# A minibinder against the sheet of MetN 2

An exposed isoleucine sits among hydrophobic and charged neighbours on a beta sheet of methionine import ATP-binding protein MetN 2, from Enterobacteriaceae. This sheet is the target of a 70-residue helical minibinder.

Target sequence: MLKILFIGDSAEQPVLSEVAIKFGVAVNILHGKIEYIGERALGILVVQLTAPHNPTAVAAAVEHIRQRTAQVEVIRG

Starting binder: SRKEEEEWFLRELEKMIRNILRDAMASKSPKLIQRYLNTLKNLVDQIKLDPKYSRQASIARRAIEEIERR

The two are predicted to dock like this:
């Protein structure tokens, strides 16, 4: 389970779609909030990634998210 | 409730700022440190005029100062 900080314009929102497509992981958004301050997004999302057919795909997807977003915290579980 | 969601968001933002500071201070990579600085500066620029976020802006500014002084 991940907590993800998004800063910037709406272009950063496709990161989860990219991860699902590129790595074949299911993404479930469990909780969060996105604020728009002016024209820019500021968001915190709690998501769960699953890949029952490819367990190492989750680790690769997490690293991809870490590289594309402001901060990622891995939550126990 | 909306008030509980706002309080959660503000608390989580503070925690994530502290996590960025921790990672920046522990890093030996100038490129990563600059990325962390840019993140905090962008956050400050985004929230600096909104009184709802005044505490978070202050925390982020102090984090920037600490990273720049290392």
């Amino acid at each position: 389970m991940l907590k993800i900080l998004f800063i910037g314009d709406s272009a950063e929102q496709p990161v989860l779609s990219e991860v699902a497509i590129k790595f074949g992981v299911a993404v479930n958004i469990l909780h969060g909030k996105i604020e728009y301050i002016g024209e820019r997004a500021l968001g915190i999302l709690v998501v769960q990634l699953t890949a029952p057919h490819n367990p190492t795909a989750v680790a690769a997807a997490v690293e991809h998210i870490r590289q594309r977003t402001a901060q990622v915290e891995v939550i126990r579980g | 409730s909306r008030k509980e969601e706002e309080e959660w968001f503000l608390r989580e933002l503070e925690k994530m700022i502290r996590n960025i500071l921790r990672d920046a201070m522990a890093s030996k990579s100038p490129k990563l440190i600059q990325r962390y600085l840019n993140t905090l500066k962008n956050l400050v620029d985004q929230i600096k005029l909104d009184p709802k976020y005044s505490r978070q802006a202050s925390i982020a500014r102090r984090a920037i100062e600490e990273i720049e002084r290392r």

Binder helix 1 crosses that isoleucine, target I44, while helix 2 covers target I7 and reaches target R40. All structures, and all verdicts on whether binding improves, worsens or holds, are computed rather than measured. Each trial edits the incumbent, the best binder so far.

## Helix 1 and its neighbours

Trial 1. What does F9K/D23H/Q46W do? In helix 1, F9 lies against target K33, E35, L42, G43 and I44, and D23 hydrogen-bonds to target Q71. In helix 2, Q46 meets target I37 and R40 and bonds to nearby backbone.

Result: Predicted affinity falls sharply, and no reliable binding mode emerges. A charge in F9's largely nonpolar surroundings may be costly, but no edit is isolated.

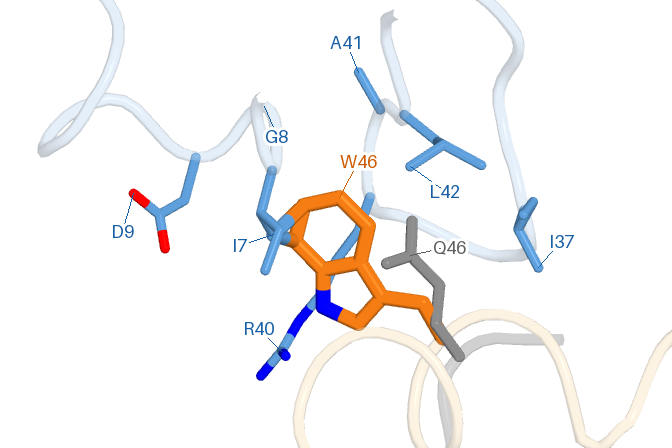
Q46W near target I7, I37 and R40, with the old side chain gray, the new one orange and target residues blue. The close-ups each come from a single predicted structure, whose polar contacts are dashed; the text counts only contacts that most of the models share.

Trial 2. How does K15Q fare? Binder K15, on helix 1, sits near another positive charge, target K3.

Result: The variant is expected to be a far weaker binder, and its placement is uncertain. Removing a repulsion would ordinarily help, so the contacts do not explain this.

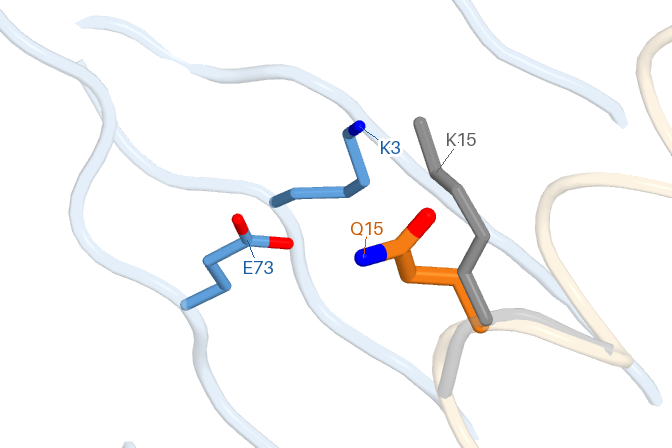
K15Q laid onto the incumbent's pose, near target K3 and E73.

Trial 3. What about F9L alone, replacing the ring that spans target K33, E35 and L42 through I44?

Result: Predicted affinity rises, and F9L is carried forward. L9 touches target E35 and I44. Binder W8 and E5 now reach target K33, E5 through a salt bridge, although helix 2 loses contacts with target Q67 and L42. A smaller hydrophobic side chain may let helix 1 settle better.

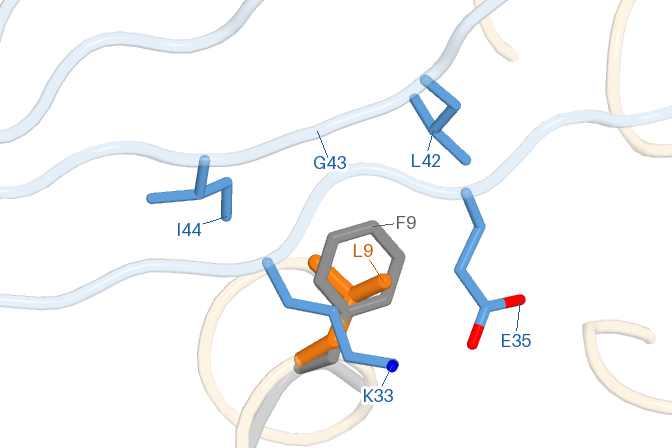
F9L among target K33, E35, L42 and I44.

## The central patch and the binder loop

Trial 4. What follows from E12W/Q46D/D50F? E12, on helix 1, forms a salt bridge with target K3. Q46 now touches target I7 and bonds to the backbone of target G8 and A41. D50, in the loop, grazes target I37.

Result: These edits are predicted to weaken binding greatly, leaving no trustworthy model of the complex. Losing the salt bridge is one possible cause.

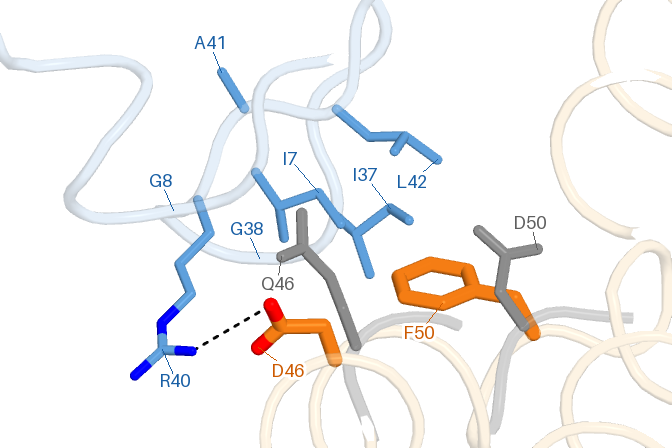
Q46D/D50F near target I7, I37 and R40.

Trial 5. How does M16F/D23E/N42E compare? M16, on helix 1, nestles among target K3, L5, I44, Q71 and E73. D23 now lacks a steady partner, and N42, on helix 2, brushes target I7.

Result: The variant is inferior by the score. F16 keeps most contacts, E23 bonds to target Q71, and E42 rests on target I7. However, binder positions 16 and 19 stop packing against target E73, and binder T39 loses its bond to target A70. The rigid ring may fit less well than methionine, though the other edits could contribute.

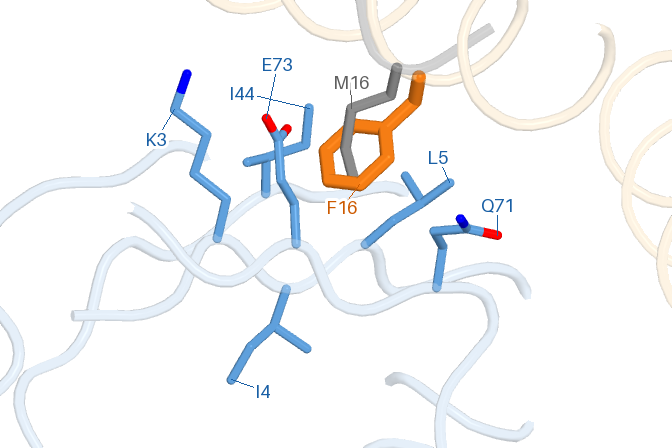
M16F among target L5, I44, Q71 and E73.

Trial 6. What happens with Y53M, at a loop tyrosine covering target I37 and L42?

Result: Predicted affinity drops steeply, with no dependable docking arrangement. Methionine may be a poor substitute for tyrosine's broad ring or its hydroxyl.

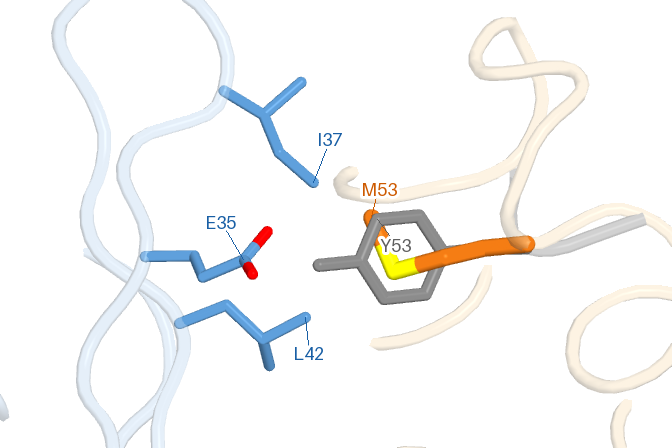
Y53M laid onto the incumbent's pose, beside target E35, I37 and L42.

Trial 7. What does E6S/E12R/N19R do to helix 1? E6 has no regular target partner, E12 pairs with target K3, and N19 hydrogen-bonds to target E73.

Result: The combination is expected to hurt badly, and the binder cannot be placed reliably. R12 may repel target K3, but its share of the loss is unknown.

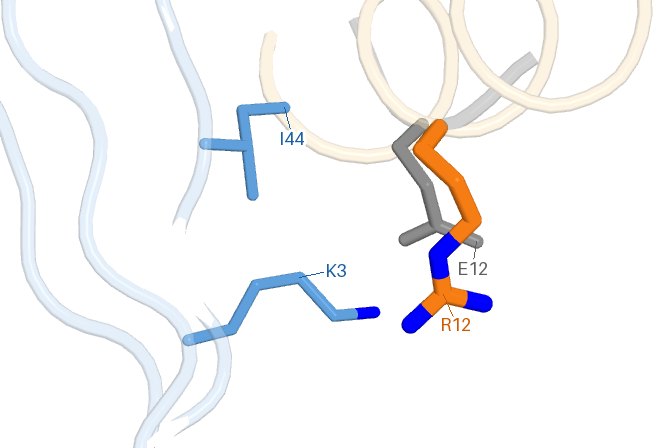
E12R laid onto the incumbent's pose, near target K3 and I44.

Trial 8. What comes of M16N, changing only the methionine that lies between target L5, I44 and their polar neighbours?

Result: A much weaker binder is expected. N16 reaches only target L5, suggesting that a short polar side chain leaves this patch poorly covered.

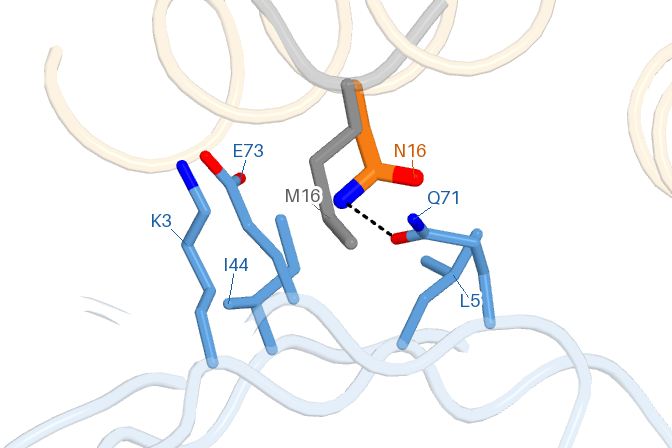
M16N near target K3, L5, I44 and Q71.

Trial 9. How does E5L/M16E/K52R fare? E5, on helix 1, pairs with target K33, M16 covers target L5 and I44, and loop residue K52 pairs with target E35.

Result: Predicted affinity falls a long way. R52 preserves its salt bridge, but L5 merely skims the target. E16 pairs with target K3 while approaching the like charge of target E73. Lost packing at position 16 and the lost E5 salt bridge may both matter.

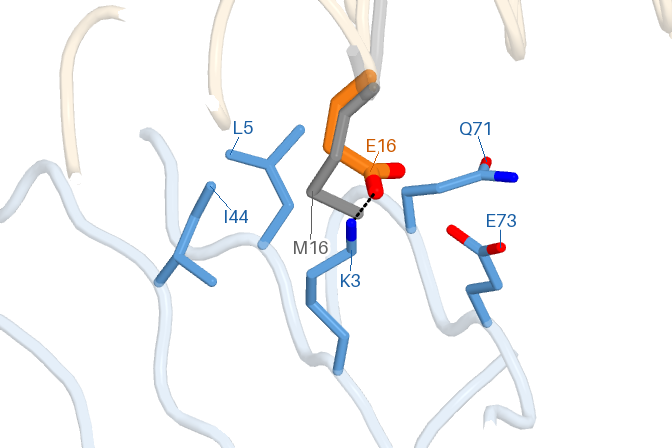
M16E near target K3, L5, I44 and E73.

## Helix 2 and the polar rim

Trial 10. What does R35M/L43E/Q46R do to helix 2? R35 bonds to the backbone of target R66 and T69. L43 and Q46 touch target I7, with Q46 also bonding to target backbone.

Result: The variant is far inferior by the score, with no convincing pose. Plausible causes include lost hydrogen bonds and new charges beside target I7.

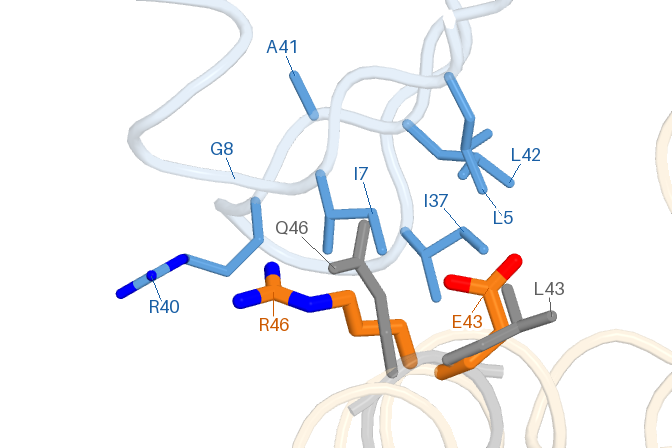
L43E/Q46R near target I7, I37 and R40.

Trial 11. What about E12Q/Q46N/K52M? E12 and K52 form salt bridges with target K3 and E35, respectively, and Q46 bonds to target G8 and A41.

Result: Binding is predicted to weaken severely, and the bound arrangement is unresolved. Neutralizing both salt bridges could be responsible, as could shortening Q46.

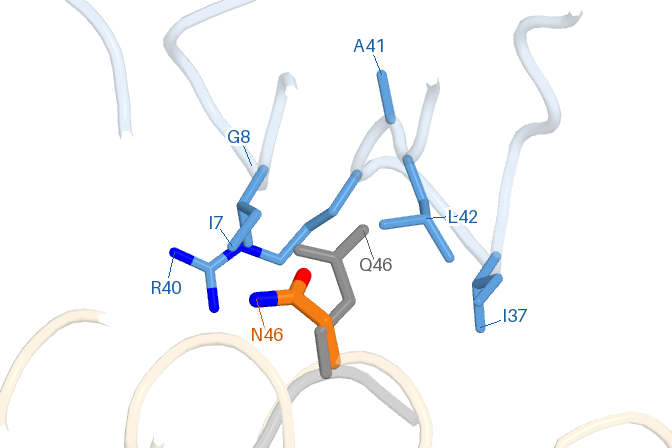
Q46N near target I7, G8 and A41.

Trial 12. How does D23L compare, at a helix 1 position without a lasting target contact?

Result: Predicted affinity is essentially unchanged, and the incumbent stays. L23 grazes target Q71. Binder D45 gains a salt bridge with target R40, while binder M16 and N19 lose target I44 and E73, respectively. Position 23 seems peripheral enough to accept either residue.

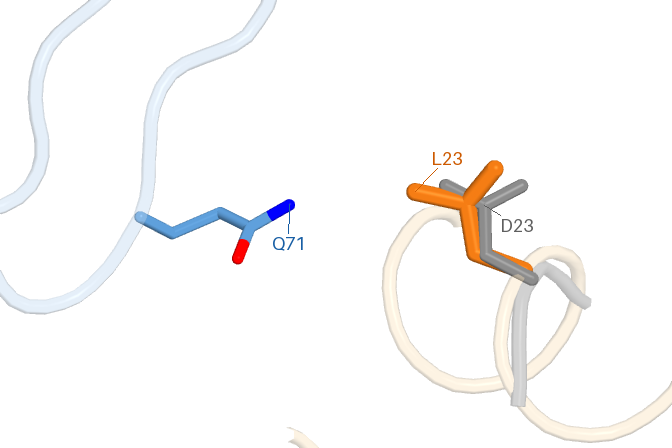
D23L beside target Q71.

## Aromatic contacts and the sheet's edge

Trial 13. What follows from L13K/Y36L/Y53F? L13, on helix 1, presses against target L42 and I44. Y36, on helix 2, brushes target Q71, and Y53 covers target I37 and L42.

Result: These edits are expected to hurt greatly, and no credible pose remains. Burying lysine against hydrophobic residues is a likely cost, though either tyrosine edit may contribute.

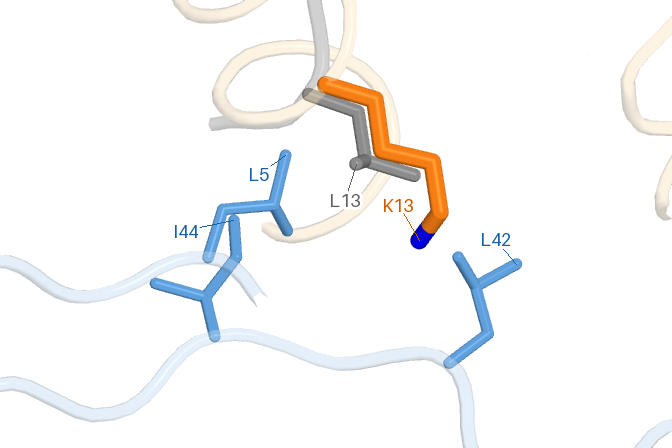
L13K near target L5, L42 and I44.

Trial 14. What happens with W8N? This helix 1 tryptophan spreads over target H31, G32, K33, I44 and V46.

Result: Predicted affinity plunges, and the binder's position becomes uncertain. Target G32 has no side chain, probably leaving room that a large flat ring fills and asparagine cannot.

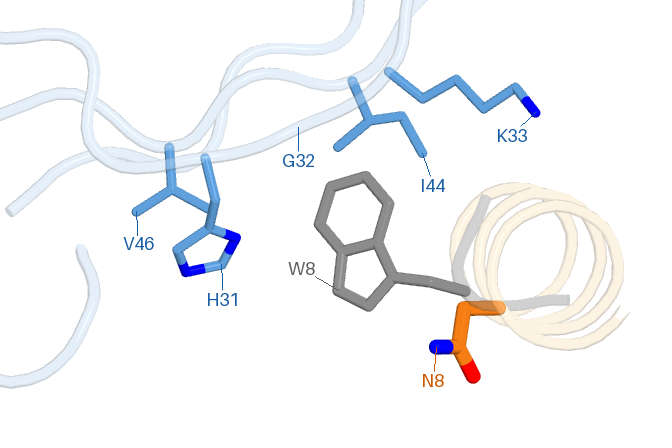
W8N over target H31, G32, K33, I44 and V46.

Trial 15. What does K52F do, at the loop lysine paired with target E35?

Result: This is expected to be a much weaker binder. F52 finds no steady partner, and binder E12 stops packing against target K3. The loop's salt bridge appears to be an important anchor.

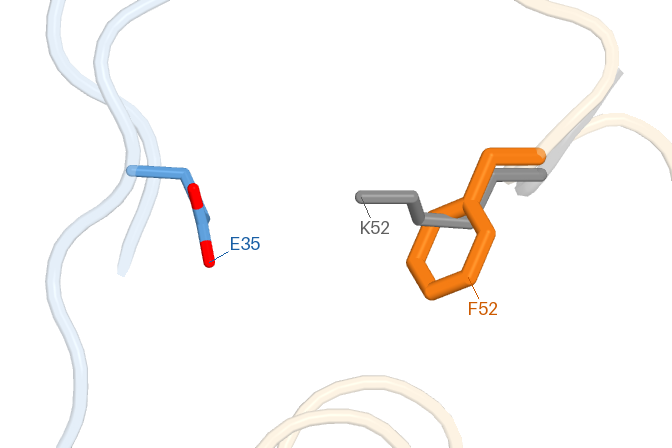
K52F beside target E35.

Trial 16. How does Q46V/D50E/I59V fare? Q46 touches target I7 and bonds to target backbone, D50 skims target I37, and I59, on helix 3, makes no consistent target contact.

Result: The edits are predicted to strengthen binding, and all are carried forward. V46 contacts target I7, I37 and R40, E50 rests on target I37, and V59 remains outside the interface. Binder D45 gains a salt bridge and a backbone hydrogen bond with target R40, while packing against target K3 diminishes. Compact valine may suit the two isoleucines, but no edit can be credited alone.

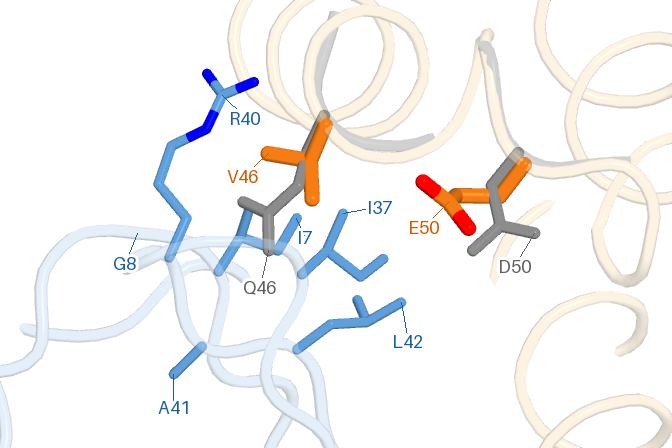
Q46V/D50E near target I7, I37 and R40.

## The whole interface

The best design carries F9L/Q46V/D50E/I59V. It is expected to be a far stronger binder than the start, and its interface is modelled with confidence.

Final binder: SRKEEEEWLLRELEKMIRNILRDAMASKSPKLIQRYLNTLKNLVDVIKLEPKYSRQASVARRAIEEIERR

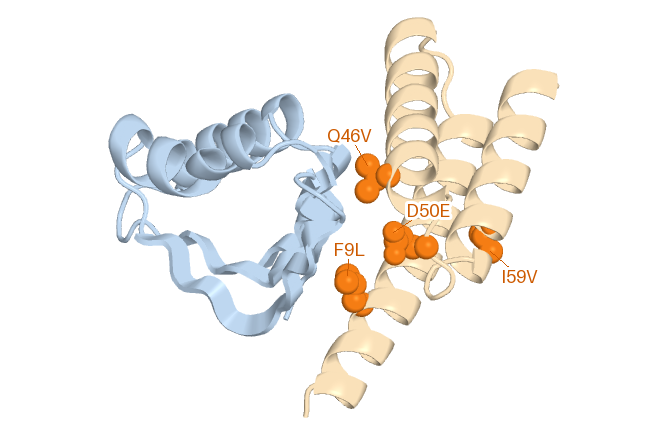
The final complex, with the target pale blue, the binder pale orange and side chains that differ from the start as orange spheres.

The predictions favor hydrophobic cover around target I44 and L5: a broad ring at binder position 8, leucine over phenylalanine at 9, and methionine at 16. In the binder's loop, they favor a positive charge at 52 facing target E35 and tyrosine at 53 over target I37 and L42. Binder K15 is also preferred to glutamine, for unclear reasons.

Combined edits give less direct support to binder L13, L43 and V46 on the hydrophobic surface, and to binder E12 opposite target K3. The predictions argue against short polar residues at binder positions 8 and 16, removing the loop's salt bridge and, more tentatively, placing charges over the sheet's hydrophobic centre.